# A nanobody against U2 small nuclear ribonucleoprotein B-like protein

This site on the U2 small nuclear ribonucleoprotein B-like protein of Bilateria posed a mixed chemical problem: covering exposed aliphatic and aromatic side chains while satisfying the polar groups among them. All structures were modelled, and each effect on binding was a prediction from those models, not a measurement.

Target: MKGTYVERPKLPRSDEPKKKKKEKRMIPTNAVNAAGIPHSALAEQPPNNILFLTNLPPETTAPMVQVLFTQFSGFKEARLVPGRHDIAFVEFETEYQAGMAKDSLQGFKISPTNSIKITYAKK

Starting nanobody: QVQLQESGGGLVQPGGSLRLSCAASGSISSADGAGWYRQAPGKQREPVAISSRRYPTEYAEPVKGRFTISRDNAQNKVYLQMNSLKPEDTAVYYCWLLFISQREASWGQGTQVTVSS

This is the structural model for those sequences.
Amino acid sequence: MKGTYVERPKLPRSDEPKKKKKEKRMIPTNAVNAAGIPHSALAEQPPNNILFLTNLPPETTAPMVQVLFTQFSGFKEARLVPGRHDIAFVEFETEYQAGMAKDSLQGFKISPTNSIKITYAKK
Amino acid sequence: QVQLQESGGGLVQPGGSLRLSCAASGSISSADGAGWYRQAPGKQREPVAISSRRYPTEYAEPVKGRFTISRDNAQNKVYLQMNSLKPEDTAVYYCWLLFISQREASWGQGTQVTVSS
């Protein structure tokens, strides 16, 4: 019996702009990682204590991001990337706290032309 | 949308003082943060003074002890008192307000401060 059953590697999660995971998640899973209701499951990263901010205007500075996020429990640090003024990272003590800030500030209009896009950082 | 307009800039000698004013078109009593930034020619905009409702006011190191941010909620104004001015304080100064519940920040158009003898 030589047939080698090639188990598909992971699955094609890349085609998940829709409520992916639903079918595989119908079964009770270890969804304690908040996989239950990802609002925009379209290519979002899983929860992380570090947030990734994009669409920042050129005048963005680390203190400005800091003032915005220090209003939320668990804020630790905001960092801009040298050479890139359009992105920043914001670290929290826990991923739950990061998620609360992400949901609260999603689309925050930091300038007349820019609304912040917030996602979880990869890692 | 709250609109902001700065005033009070101008030419001043080293050692002099200026008071910048930032007039808001609406109420600032709900603002969670207020600040002043500056941008010198050829440089990036940098924070000068940042006030927030929940945390101590922060000043950039070069201006500590010389500059003071304040606000008047009744008149919807934010101020920057600048004393002992130096040539390196020459810049366009911008005010901004942060409104978390309204999910926006507002910036002014800037006012020029030139410190030169």
């Amino acid at each position: 019996m030589k047939g080698t059953y090639v188990e598909r590697p992971k699955l094609p999660r890349s085609d998940e702009p829709k409520k992916k995971k639903k079918e595989k998640r119908m079964i009770p899973t270890n969804a304690v990682n908040a996989a239950g209701i990802p609002h925009s499951a379209l290519a979002e990263q899983p929860p992380n204590n570090i947030l990734f901010l994009t669409n920042l205007p050129p005048e963005t500075t680390a203190p400005m991001v800091q003032v915005l996020f220090t209003q939320f429990s668990g804020f630790k640090e905001a960092r801009l990337v040298p050479g890139r003024h359009d992105i920043a990272f914001v670290e929290f003590e826990t991923e739950y706290q990061a998620g609360m800030a992400k949901d609260s500030l999603q689309g925050f209009k930091i300038s007349p032309t820019n609304s912040i896009k917030i996602t979880y950082a990869k890692k | 949308q709250v609109q902001l307009q700065e005033s009070g800039g101008g030419l001043v000698q080293p050692g002099g003082s200026l008071r910048l004013s930032c007039a808001a078109s609406g109420s600032i009593s709900s603002a969670d943060g207020a600040g002043w930034y500056r941008q010198a020619p050829g440089k990036q905009r940098e924070p000068v003074a940042i006030s927030s409702r929940r945390y101590p006011t922060e000043y950039a190191e070069p201006v500590k002890g010389r500059f003071t941010i304040s606000r008047d909620n009744a008149q919807n104004k934010v101020y920057l008192q600048m004393n002992s001015l130096k040539p390196e304080d020459t810049a366009v100064y911008y005010c901004w307000l942060l409104f978390i519940s309204q999910r926006e920040a507002s910036w002014g158009q800037g006012t020029q401060v030139t410190v030169s003898s």

Numbering ran sequentially along each chain. The target presented a helix bearing Pro63, Met64, Val67, Leu68, Thr70 and Gln71, and a strand bearing Phe108 and Lys109. Each variant was compared with the template, the best design up to that point.

## R103H

Predicted affinity rose with R103H, which entered the template. Like arginine, this CDR3 histidine hydrogen-bonded to the target backbone at Ser104 and Gln106, lay against Phe108 and paired main chains with Lys109. It also reached Gly107, suggesting that a compact ring fitted the strand more closely.

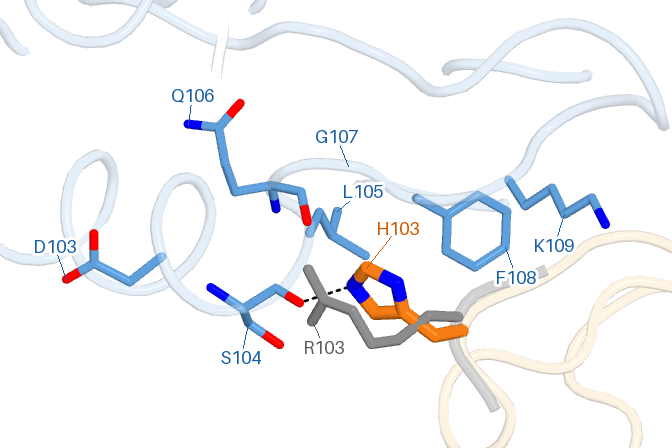
R103H near target Gln106, Gly107 and Phe108, with the old side chain gray, the new one orange and target residues blue. Dashes in these pictures mark polar contacts in a single prediction; the text counts only contacts that most of the models share.

## E104W

E104W weakened predicted binding and was dropped. Glutamate and tryptophan both merely grazed target Phe108 and Lys109, so the large ring gained nothing, though the contacts did not explain the loss.

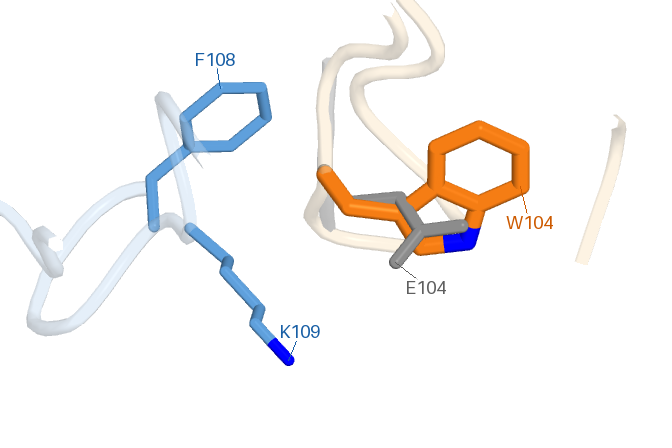
E104W beside target Phe108 and Lys109.

## I100G and H103R

With I100G and H103R, predicted affinity fell sharply. The complex could not be modelled reliably. Since the starting design had accommodated Arg103, suspicion fell on glycine, which removed the side chain covering target Leu68 and Gln71 and probably loosened CDR3.

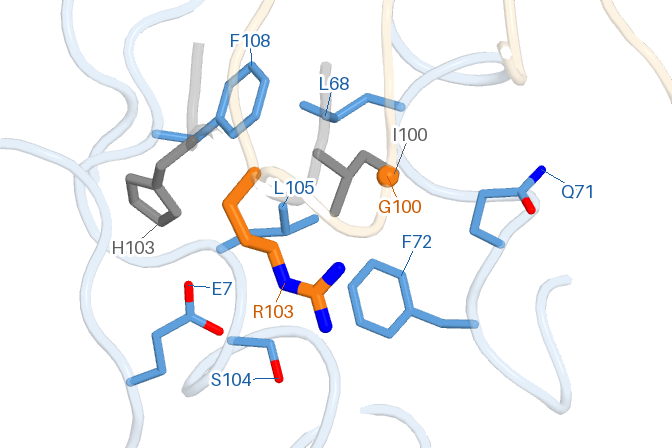
I100G and H103R with target Leu68, Gln71 and Phe108.

## I50V, S52T and Y55G

Together, the CDR2 mutations I50V, S52T and Y55G were predicted to be harmful. Residue 50 moved from target Pro63 to Val67, and residue 52 stayed against Val67. Glycine gave up Tyr55's hydrogen bond to target Gln66 and its contact with Thr70, a plausible but unisolated cause.

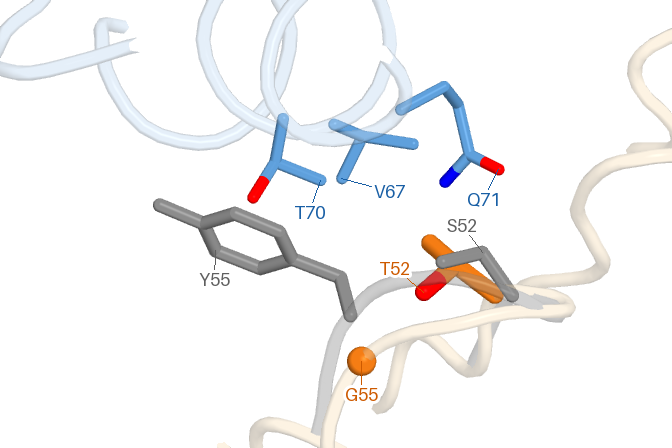
S52T and Y55G near target Val67 and Thr70, with the old binder laid onto the new pose.

## S52V, L98I and F99Y

Predicted binding was much weaker with S52V, L98I and F99Y. Each replacement kept its predecessor's neighbors, but elsewhere binder Tyr37 lost its hydrogen bond to target Thr61, Arg54 its packing against Gln71, and Tyr55 its packing against Gln66. The binder seemed to sit less well overall.

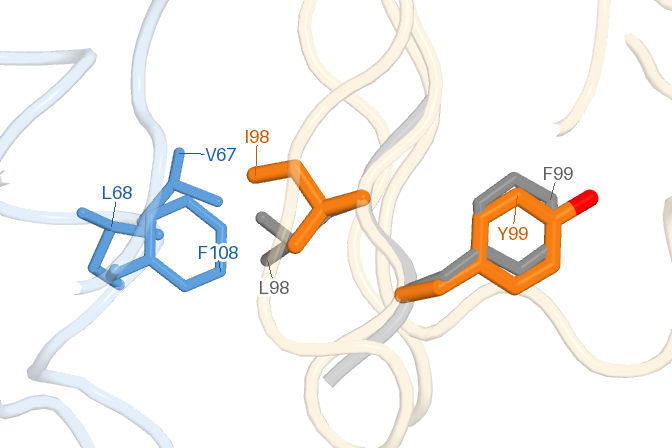
L98I and F99Y near target Val67, Leu68 and Phe108, with the old binder laid onto the new pose.

## S52V

Alone, S52V caused a steep fall in predicted affinity, leaving no dependable binding mode. Serine had rested against target Val67, where a branched, nonpolar replacement may have lacked room. This mutation could have accounted for the preceding result.

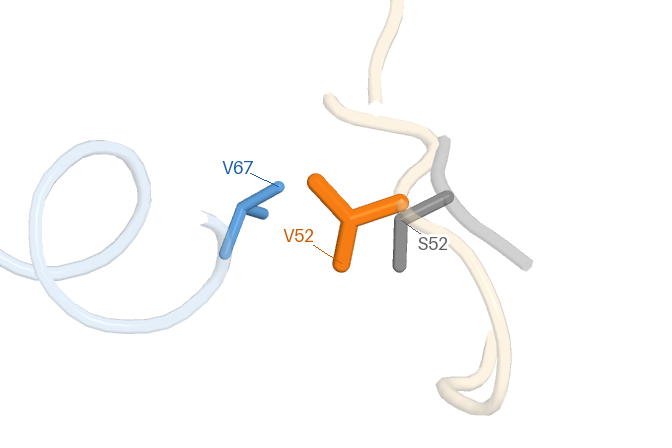
S52V beside target Val67, with the variant laid onto the earlier design's pose.

## F99V and I100T

Predicted affinity fell with F99V and I100T. Residue 99 only brushed target Phe108 in either form. Thr100 gained a hydrogen bond to target Gln71 but lost isoleucine's contact with Leu68, perhaps a poor exchange for hydrophobic burial.

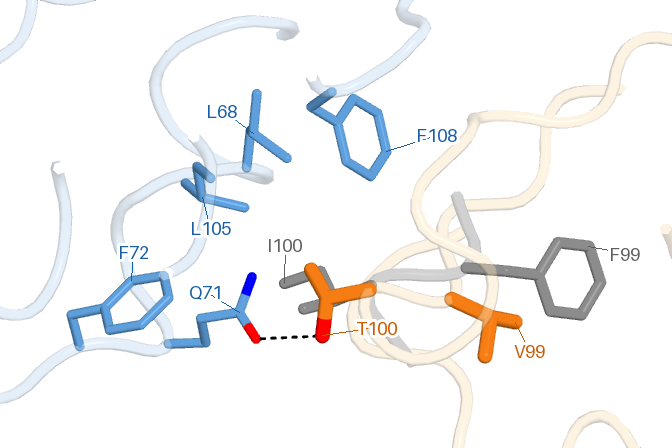
F99V and I100T with target Leu68, Gln71 and Phe108.

## R54L and I100L

Pairing R54L with I100L weakened predicted binding. Leu54 still touched target Gln71 but could not reproduce arginine's hydrogen bonds to its side chain and backbone, the likelier cost. Leu100 also stayed against Gln71, while trading target Leu68 for Phe108.

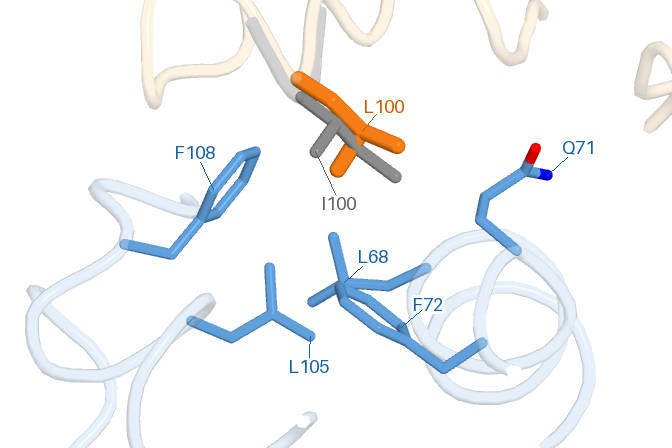
I100L among target Leu68, Gln71 and Phe108.

## S52W and R54N

S52W with R54N was predicted to be very harmful. No credible complex emerged. Tryptophan probably crowded target Val67, while asparagine may have been too short to replace arginine's bonds to Gln71.

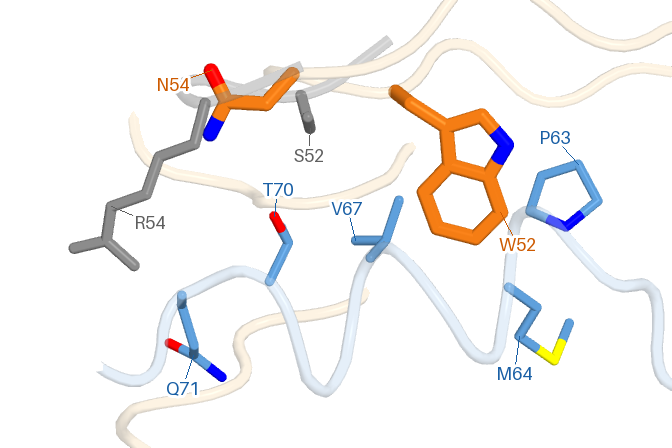
S52W and R54N near target Val67, Thr70 and Gln71.

## S52L, R54Y and E104I

Combining S52L, R54Y and E104I lowered predicted affinity greatly. The binder's placement was again uncertain. The combination enlarged the residue beside target Val67 and removed the arginine bonded to Gln71, although neither could be separated from the peripheral mutation at 104.

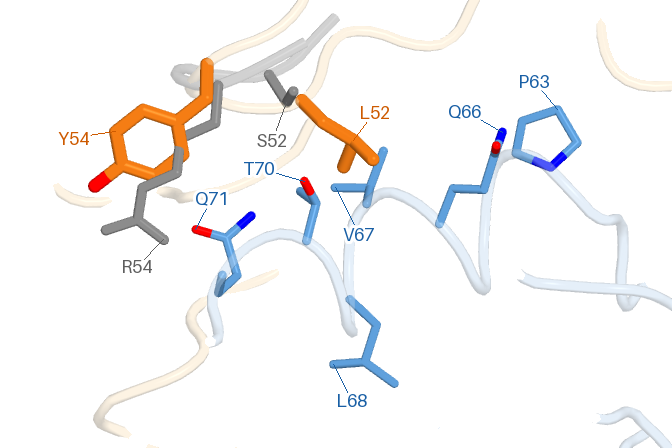
S52L and R54Y near target Val67 and Gln71, with the variant laid onto the earlier design's pose.

## D32N and L98F

D32N and L98F strengthened predicted binding, and both joined His103 in the template. Asn32, in CDR1, touched target Gln71 as aspartate had, without the charge. Phe98 kept leucine's contacts with target Val67, Leu68 and Phe108 and extended to Gln71. Binder Ile50 gained Val67, while Ile100 withdrew from Leu68 and Gln71. The ring plausibly filled the space between helix and strand better, but neither mutation was tested alone.

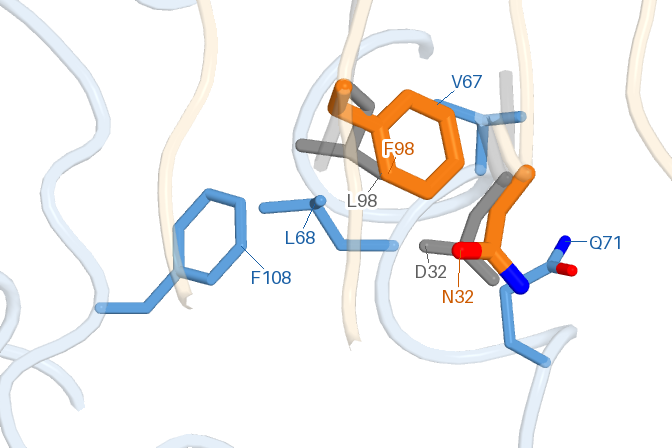
D32N and L98F with target Val67, Leu68, Gln71 and Phe108, the old binder laid onto the new pose.

## I50M and E58W

Predicted affinity dropped steeply with I50M and E58W. Met50 added target Met64 to Pro63 and Val67. Residue 58, formerly skimming target Gln66, now lay against Pro63, and binder Arg54 gained contact with Thr70. These gains left the decline unexplained.

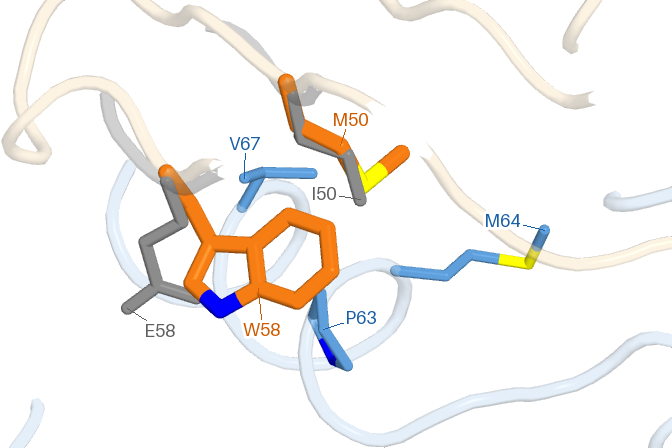
I50M and E58W near target Pro63, Met64 and Val67, with the old binder laid onto the new pose.

## I50L and R54D

I50L and R54D made predicted binding far weaker. Leu50 kept target Pro63 but lost Val67, and Asp54 abandoned Gln71, scarcely reaching Thr70. A short carboxylate cannot donate arginine's hydrogen bond to a backbone carbonyl. Despite gains elsewhere, binder Trp96 also left Val67 and Phe98 left Gln71, suggesting a poorer fit along the helix.

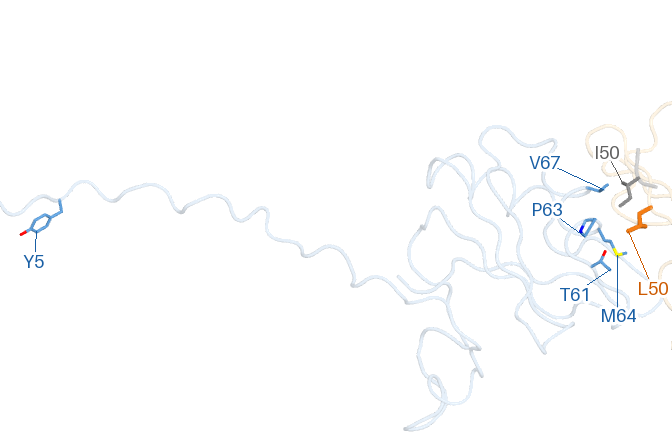
I50L beside target Pro63, Met64 and Val67.

## Y55Q

Y55Q was predicted to be helpful and was carried forward. Tyrosine had hydrogen-bonded to target Gln66 and leaned on Thr70; glutamine bonded to Thr70 and lay against Val67. Its flexible stem and amide tip apparently suited these adjacent nonpolar and hydroxyl groups.

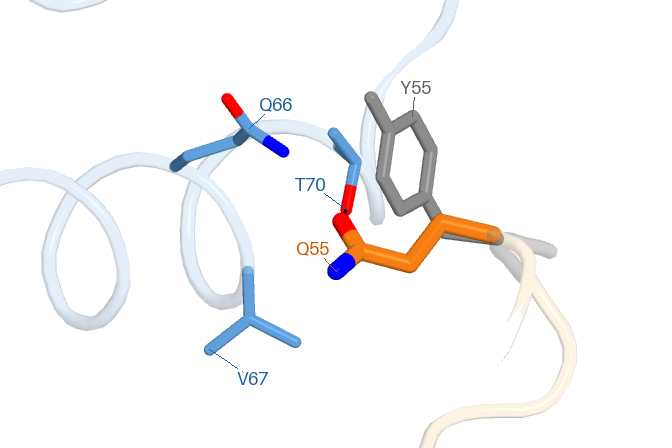
Y55Q among target Gln66, Val67 and Thr70.

## N32G, S52D and F98S

A large fall in predicted affinity followed N32G, S52D and F98S. The binder shifted: Gly32 lost target Gln71, and residue 52's hydrogen bond moved from Gln71 to Thr70. Ser98 hardly reached target Val67, Leu68 or Phe108, so an emptied hydrophobic center probably contributed.

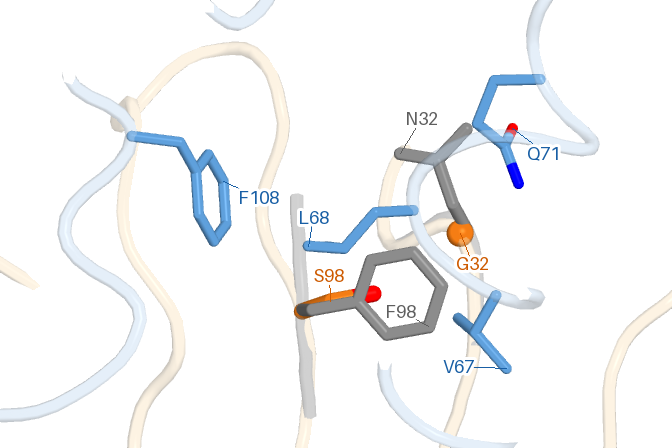
N32G and F98S with target Val67, Leu68, Gln71 and Phe108, the old binder laid onto the new pose.

## F99W, I100L and Q102R

Predicted binding grew stronger with F99W, I100L and Q102R, and all three were kept. Residue 99 still only grazed target Phe108, Leu100 retained isoleucine's contacts with Gln71 and Phe72, and residue 102 made no lasting contact. The contacts thus offered no explanation, though leucine was evidently acceptable at 100 in this setting.

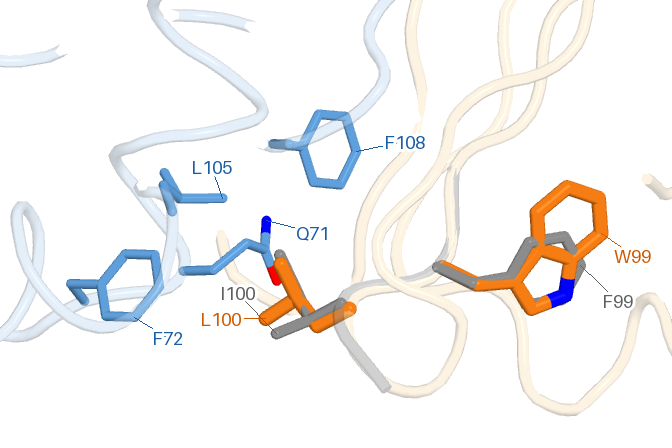
F99W and I100L near target Gln71, Phe72 and Phe108, with the old binder laid onto the new pose.

## The resulting design

The best design carried D32N, Y55Q, L98F, F99W, I100L, Q102R and R103H. Its interface was confidently modelled, and its predicted binding was far stronger than the starting nanobody's.

Final nanobody: QVQLQESGGGLVQPGGSLRLSCAASGSISSANGAGWYRQAPGKQREPVAISSRRQPTEYAEPVKGRFTISRDNAQNKVYLQMNSLKPEDTAVYYCWLFWLSRHEASWGQGTQVTVSS

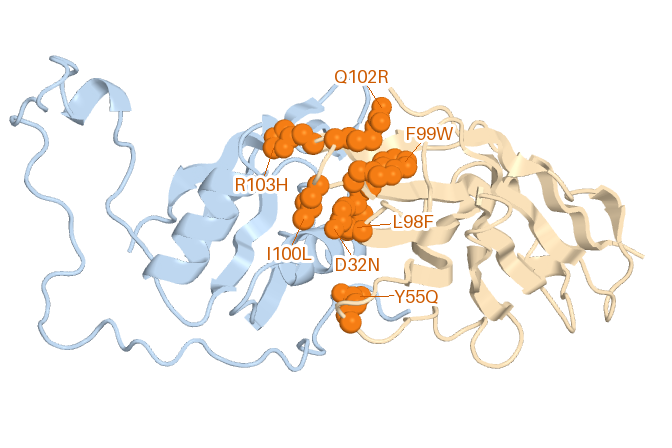
The whole final complex, with the target pale blue, the binder pale orange and side chains that differ from the start as orange spheres.

## What this target wanted

The predictions favored a hydrophobic center: binder Ile50, Trp96 and aromatic Phe98 over target Pro63, Met64, Val67, Leu68 and Phe108, with leucine or isoleucine at 100 beside Gln71 and Phe72. Framework Tyr37, Pro47 and Trp107, never varied, extended the interface toward target Glu59 and Thr61.

Around that center, they favored polar binder side chains of suitable reach: small Ser52 and long Arg54 at target Gln71 and Thr70, Gln55 at Thr70, and compact His103 along the strand, where it and Ala105 paired main chains with target Lys109.

They disfavored valine at binder position 52 and tryptophan at 104. On the less direct evidence of combined mutations, they also argued against other replacements of Ser52, replacing Ile50 or Arg54, and small side chains at 55, 98 or 100.